# Redesigning a minibinder against an Ig-like domain-containing protein

The target was an Ig-like domain-containing protein from Boreoeutheria.

Target sequence: MRIFAVFIFTIYWHLLNAFTVTVPKDLYVVEYGSNMTIECKFPVEKQLDLASLIVYWEMEDKNIIQFVHGEEDLKVQHSNYRQRAQLLKDQLSQGNAALQITDVKLQDAGVYRCMISYGGADYKRITVKVNGEWCQRLESMEASLQQRTCKSQKPIKGSSSKNKKAAFKETELFQRKRKHLPGNNF

Starting binder: SPEEEAMYNELVRAAKEARTAKDASIIRFFIKLFMENSPGLSARQKRILKRLKKRLKRIIDAD

Folding the sequences together gives this model.
């Protein structure tokens, strides 16, 4: 049907036409539990033609967004992203395919790929790293908070986060106790 | 249907000829969409498309 005609045209035309997706940032470092918006830009002349637009976001084989002919297909969305991921559709007319993920988790760190088809097609990669908020919380002296919250496999961003992180290490534990001492209780 | 057979043949050809991570990513996605919208594919056709998707993924990951 119409989707098949788009497939054939896009495959053929891609070989003949330059179509470039760009990314303002190819690396995002975000805090655990925060919201993030990652962006892929594509050329739009004057008026967006939704019937020609495909936007596909994935992360390491997990389908996040499959937006085809103006419709999102939520049946194929990986369960990790249900109710947490959306394509900001109001930005598409400006050539911005922005993926918003709320309540970022450690498992959200990794390589994201956006694939856009709009006459031609292209894809780009974006790396996301998640700072472990739990590592920063070691200083808050939650009783025996184990290394499970600070054994993050992802880089932890921010020097201020570094002052509070470091996986339940004895040094970070002392920093949490210091914040509870008289110096912090004025 | 004749349209589905033509698309199947074209996707198979394109997947075998893909050489760049860009082409592989695009064709892999279109194979995915095709399989989702083509319930009439034979078991053999589905098996072939799944193998090609894996091959394309290796091209993508090697980039």
């Amino acid at each position: 049907m119409r989707i098949f005609a788009v497939f054939i045209f896009t495959i053929y035309w891609h070989l003949l036409n330059a179509f470039t997706v760009t990314v303002p940032k190819d690396l995002y470092v975000v805090e655990y539990g925060s919201n993030m918006t990652i962006e892929c830009k594509f050329p739009v002349e004057k008026q967006l033609d939704l019937a020609s637009l495909i936007v596909y976001w994935e992360m390491e084989d997990k389908n996040i967004i499959q937006f085809v002919h103006g419709e999102e297909d939520l049946k194929v969305q990986h369960s990790n992203y249900r109710q947490r991921a959306q394509l900001l559709k109001d930005q598409l007319s400006q050539g911005n395919a922005a993926l918003q993920i709320t309540d970022v988790k450690l498992q959200d760190a990794g390589v994201y790929r956006c694939m856009i088809s709009y006459g031609g097609a292209d894809y780009k990669r974006i790396t996301v790293k998640v700072n472990g908020e739990w590592c920063q919380r070691l200083e808050s002296m939650e009783a025996s908070l184990q290394q499970r919250t600070c054994k993050s496999q992802k880089p932890i961003k921010g020097s201020s986060s570094k002052n509070k992180k470091a996986a339940f290490k004895e040094t970070e534990l002392f920093q949490r106790k210091r914040k509870h001492l008289p110096g912090n209780n004025f | 249907s004749p349209e589905e057979e033509a698309m199947y043949n074209e996707l198979v050809r394109a997947a075998k000829e893909a050489r760049t991570a860009k082409d592989a990513s695009i064709i892999r996605f279109f194979i995915k969409l095709f399989m989702e919208n083509s319930p009439g594919l034979s078991a053999r056709q589905k098996r072939i498309l799944k193998r090609l998707k894996k091959r394309l993924k290796r091209i993508i990951d090697a980039d």

All structures were computed rather than measured, and each effect was inferred by comparing predicted interfaces.

## Trial 1: E36R

Swapped into the starting design, E36R was predicted to impair binding. The binder's Glu36, on helix 2, had hydrogen-bonded to target Gln66 while lying near the like charge of target Asp73. Arginine kept the bond, removed that repulsion and leaned on target Val76. Nearby, binder Lys32 left Gln66 for a hydrogen bond to target Tyr56 and a salt bridge to target Glu58. These reasonable-looking contacts did not explain the loss, and the starting design remained the current lead.

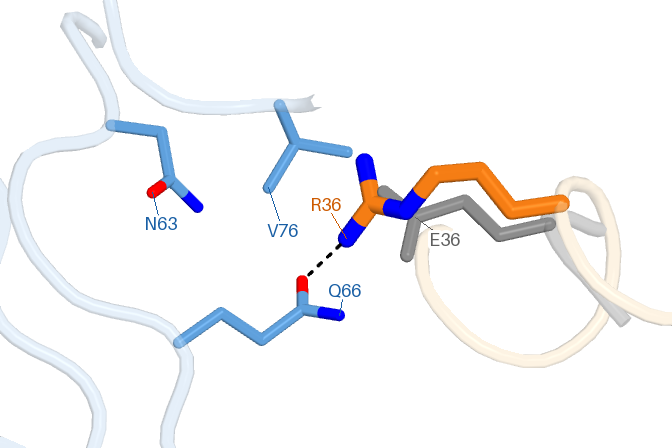
E36R beside target Asn63, Gln66 and Val76, with the old side chain gray, the new one orange and target residues blue. Throughout, dashed lines are the polar contacts of just the one model drawn; the text counts only contacts that most of the models share.

## Trial 2: L33Y + E36Q

L33Y + E36Q boosted predicted affinity. On helix 2, Leu33 had rested against target Phe7 and Val68, and the larger tyrosine also reached Ile3 and Gln66. Gln36 kept the hydrogen bond to target Gln66 and touched Val76, with no charge to repel Asp73. Binder Lys32 shifted much as before, adding a hydrogen bond to target Asn63. Broader packing and relief of repulsion could each have helped, and both replacements entered the current lead.

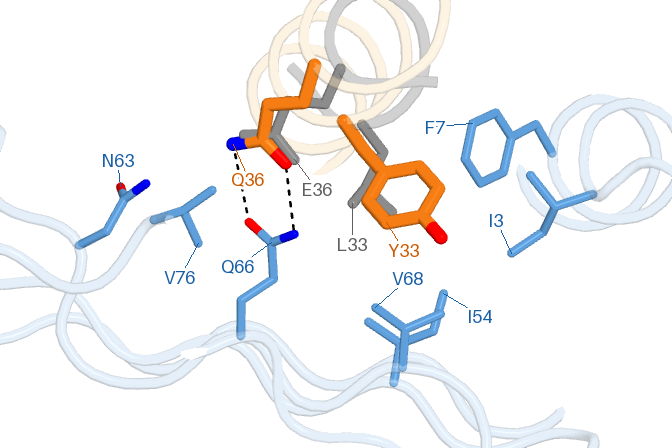
L33Y + E36Q among target Ile3, Phe7, Gln66, Val68 and Val76.

## Trial 3: L11K + R13L

After L11K + R13L, the model showed a large loss in affinity relative to the current lead. These helix 1 positions had only grazed target Ile11 and Tyr12, and neither new residue made a lasting contact. The binder shifted, its Met7 leaving target Phe4 and Phe7 and its Asp23 losing a hydrogen bond to target His14. Leu11 may have supported the binder's own core, where a charge would be costly, but the pair could not establish that. Both were discarded.

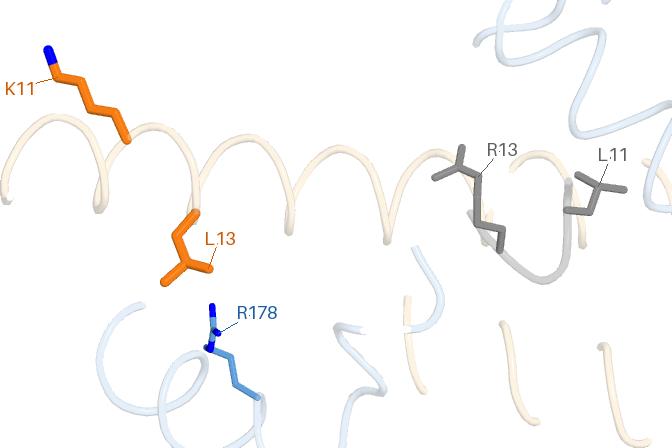
L11K + R13L with target Arg178, the old binder laid onto the new pose.

## Trial 4: A21I + R28K

Introduced into the current lead, A21I + R28K was predicted to impair binding severely. On helix 2, Ile21 touched target Tyr123 as alanine had, and Lys28 preserved arginine's salt bridges to target Glu58 and Asp61. Farther away, binder Ile60 lost its backbone hydrogen bond to target Arg125. Such modest changes hardly accounted for the drop, although isoleucine's branching or lysine's shorter reach might have disturbed the fit. Neither was kept.

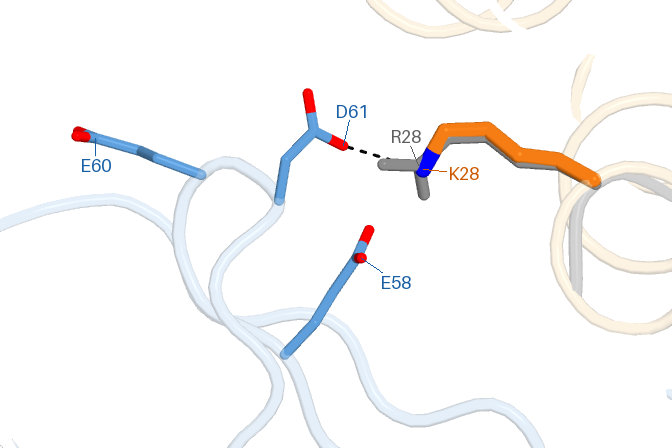
R28K near target Glu58, Glu60 and Asp61.

## Trial 5: Y33H

Y33H compromised predicted affinity. The binder's Tyr33 had packed against target Ile3, Phe7, Gln66 and Val68, whereas histidine merely brushed the last two. This largely nonpolar patch seemed poorly served by a smaller, more polar ring. New contacts from binder Lys32 to target Tyr56 and binder Asp63 to target Tyr123 did not compensate, so tyrosine stayed.

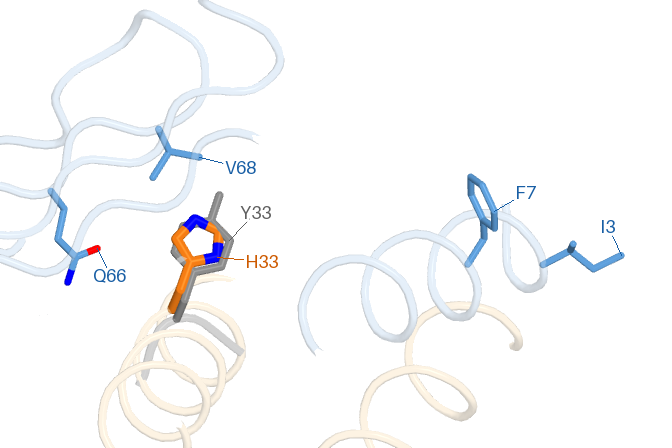
Y33H against target Ile3, Phe7, Gln66 and Val68.

## Trial 6: R13H + K32I

With R13H + K32I, predicted affinity was roughly level with the current lead. His13 lost arginine's faint touch on target Tyr12. Ile32 exchanged lysine's polar links to target Tyr56, Asn63 and Glu58 for packing on Tyr56. The binder also moved, drawing its Ile26 away from target His14 and Met115. Nonpolar contact with the tyrosine ring may have offset the lost bonds, but the pair was not adopted.

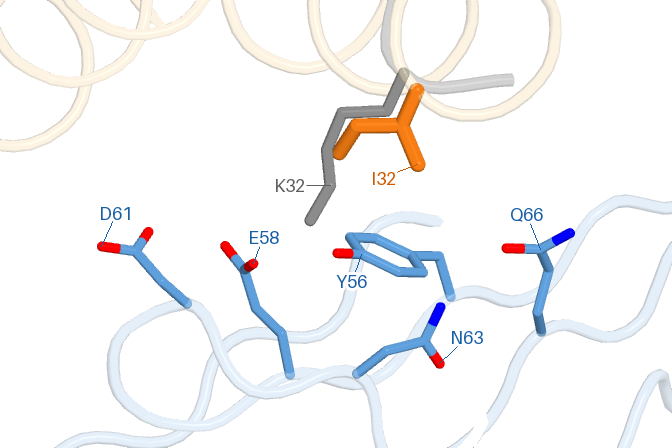
K32I near target Tyr56, Glu58, Asn63 and Gln66.

## Trial 7: K22G + R28L

Placed in the current lead, K22G + R28L greatly weakened modelled binding. Lys22, on helix 2, had lain against target Asp122 and Tyr123, while glycine scarcely reached the target. Leu28 could not replace arginine's salt bridges to target Glu58 and Asp61. Leaving those acids without this partner was a plausible cost, as were the lost packing and added flexibility at position 22. The current lead stood.

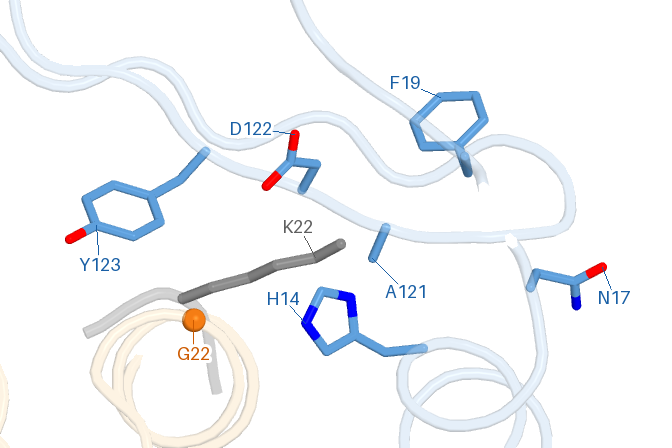
K22G near target His14, Ala121, Asp122 and Tyr123.

## Trial 8: S25M

S25M raised predicted affinity. Ser25, on helix 2, had touched only target Tyr123, but methionine also reached Tyr56, Glu58, Arg113 and Met115 on the target's strands. Its long, flexible side chain probably filled space that serine left empty, fitting against rings and the carbon stems of charged residues. The gain came despite loss of the backbone bond from binder Ile60 to target Arg125, and Met25 joined the current lead.

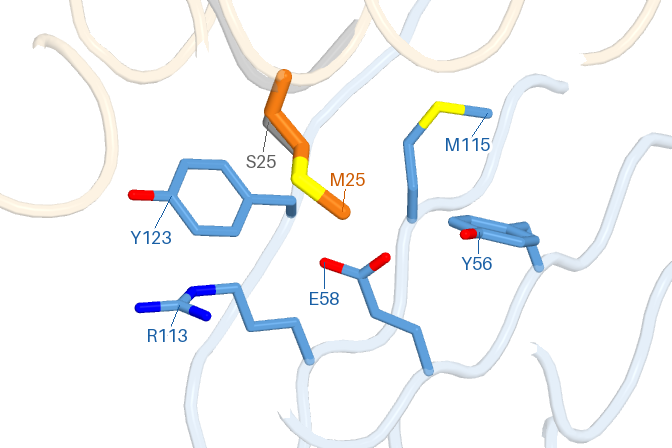
S25M among target Tyr56, Glu58, Arg113, Met115 and Tyr123.

## Trial 9: M25N + K32R

After M25N + K32R, predicted affinity fell far below the current lead. Asn25, like the earlier serine, reached only target Tyr123. Arg32 retained lysine's links to target Tyr56 and Glu58 and packed on Tyr56, but lost the bond to Asn63. The result fitted a preference for a long nonpolar residue at position 25, though arginine could have shared the blame. Both were dropped.

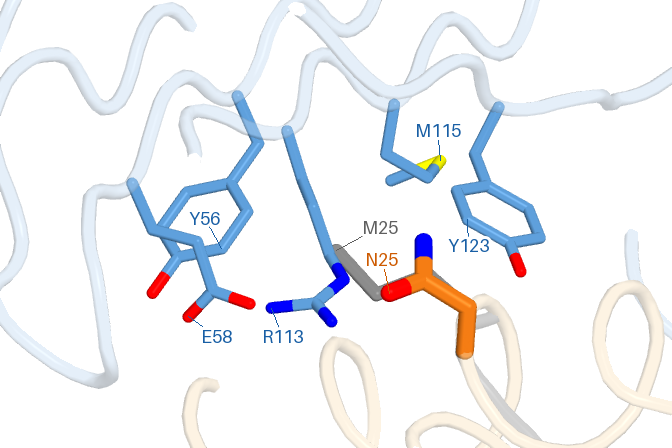
M25N facing target Tyr56, Glu58, Arg113, Met115 and Tyr123.

## Trial 10: F30L + K57W

Swapped into the current lead, F30L + K57W left modelled binding about unchanged. On helix 2, Leu30 kept phenylalanine's contacts with target Phe7 and Thr10, trading Ile54 for Val6 and Ile11. On helix 3, Lys57 had formed a salt bridge with target Asp61 while sitting near the positive target Arg113. Tryptophan gave up both attraction and repulsion, packing on target Glu60 and Arg113 instead. These exchanges may have balanced, and neither was carried forward.

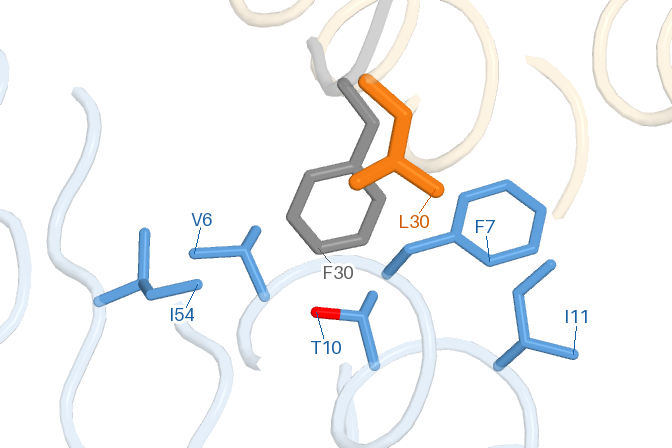
F30L beside target Val6, Phe7, Thr10, Ile11 and Ile54.

## Trial 11: F29T + Y33W

F29T + Y33W sharply compromised predicted affinity. Phe29, in the middle of helix 2, had covered target Ile54, Tyr56, Gln66 and Met115, but threonine held only Tyr56 and Met115. Trp33 left target Ile3 and spread onto Ile54 and Tyr56. A bulkier neighbor apparently could not stand in for the missing ring, or tryptophan itself fitted badly. Phe29 and Tyr33 remained.

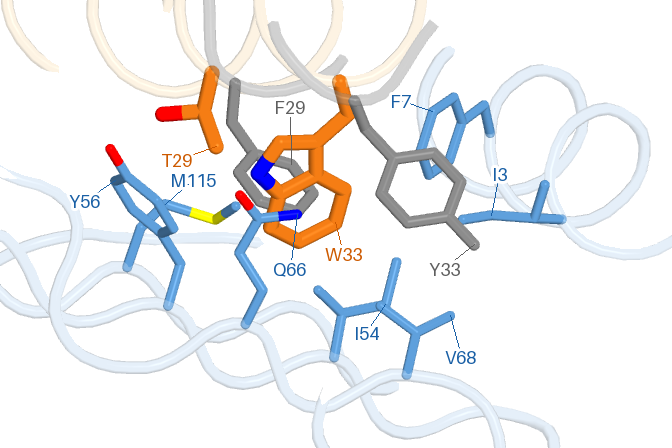
F29T + Y33W over target Phe7, Ile54, Tyr56, Gln66, Val68 and Met115.

## Trial 12: D61E

After D61E, the binder showed approximate parity with the current lead in predicted affinity. Its Asp61, on helix 3, had formed a salt bridge with target Arg113, which the longer glutamate only skimmed. Meanwhile, binder Lys22 gained a salt bridge to target Asp122, and binder Lys57 no longer sat close to Arg113. The original bridge seemed dispensable or replaceable, but aspartate was retained.

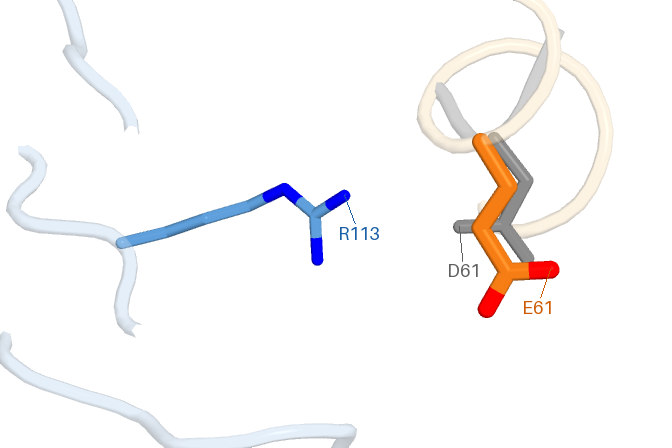
D61E beside target Arg113.

## Trial 13: A21G + F30Q

Made in the current lead, A21G + F30Q was predicted to boost binding. Gly21 gave up most of alanine's contact with target Tyr123. Gln30 made no consistent contact where phenylalanine had met target Phe7, Thr10 and Ile54, and binder Tyr33 slipped off target Gln66. These losses did not explain the improvement, although less bulk might have let helix 2 settle better. Both replacements passed into the current lead.

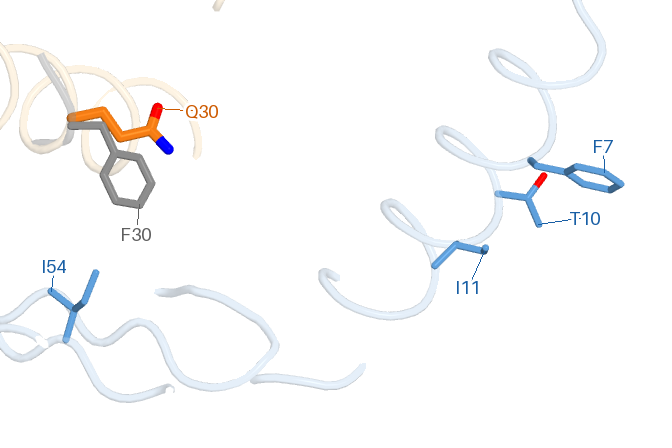
F30Q near target Phe7, Thr10, Ile11 and Ile54.

## Trial 14: K22F + D63E

K22F + D63E lowered predicted affinity. Lys22 had rested on target Asp122, and phenylalanine extended to Ala121 and Tyr123 as well. At the binder's tail, Glu63 lost aspartate's hydrogen bond to target Tyr123 and only grazed Arg125. Binder Met25 also parted from target Met115. The new ring may have disturbed that packing, or suited the acidic Asp122 less well than lysine. Neither replacement was kept.

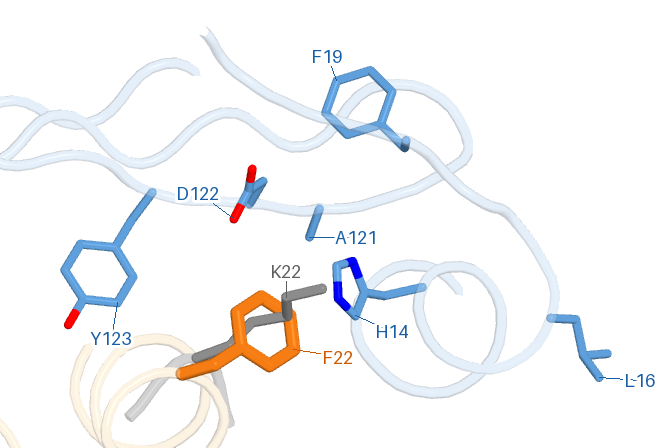
K22F near target Phe19, Ala121, Asp122 and Tyr123.

## Trial 15: G21A + D63E

After G21A + D63E, predicted affinity roughly matched the current lead. Ala21 restored packing on target Tyr123, and this time Glu63 preserved the hydrogen bond to that residue. The tolerance hinted that Phe22 had driven the preceding loss and that Gln30 had mattered more than Gly21 in trial 13, though neither was tested alone. The current lead was unchanged.

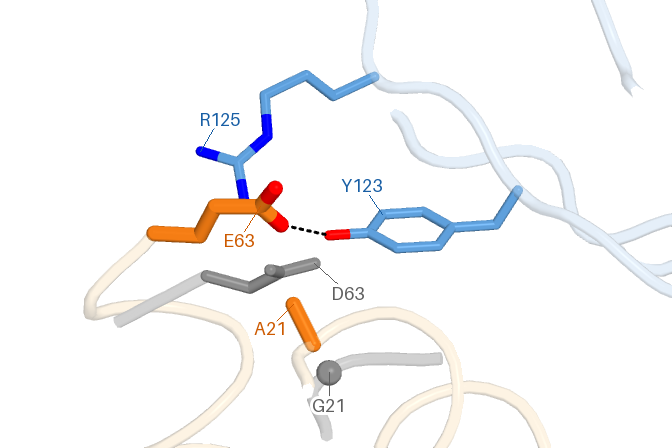
G21A + D63E near target Tyr123 and Arg125.

## The final design

The best design came from trial 13 and carried A21G + S25M + F30Q + L33Y + E36Q. Its modelled interface was confident, and it was predicted to bind far better than the starting design.

Final binder: SPEEEAMYNELVRAAKEARTGKDAMIIRFQIKYFMQNSPGLSARQKRILKRLKKRLKRIIDAD

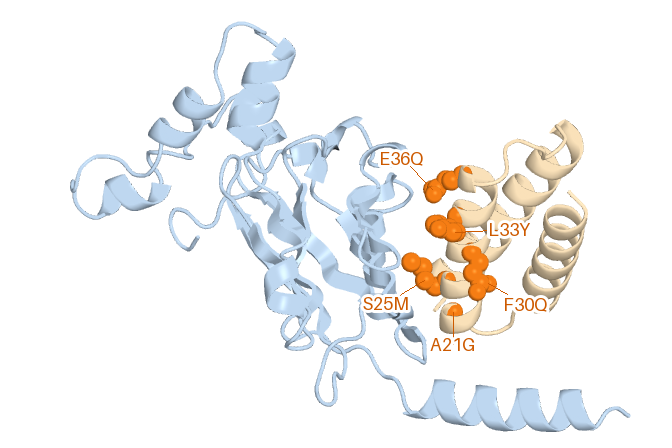
The final complex, with the target pale blue, the binder pale orange and side chains that differ from the start as orange spheres.

## What this target wants from a binder

The predictions favored a nonpolar center on binder helix 2, laid across the target's strands. A long side chain at position 25 reached target Tyr56, Met115 and Tyr123, while Ile26 met Met115 and Ala121, Phe29 covered Ile54 and Tyr56, and Tyr33 rested on Val68. Single replacements supported methionine over serine at 25 and tyrosine over histidine at 33.

Around that center, the models favored binder Arg28 facing target Glu58 and Asp61, Lys22 beside target Asp122, and a neutral Gln36 bonded to target Gln66. Binder positions 32, 57, 61 and 63 appeared more forgiving, and position 30 needed no aromatic ring.

The predictions argued against short polar residues at 25, histidine at 33 and arginine at 36. With less certainty, because the replacements came in pairs, they also discouraged shrinking Phe29, replacing Lys22 or Arg28, enlarging position 21, and altering Leu11 and Arg13 on helix 1.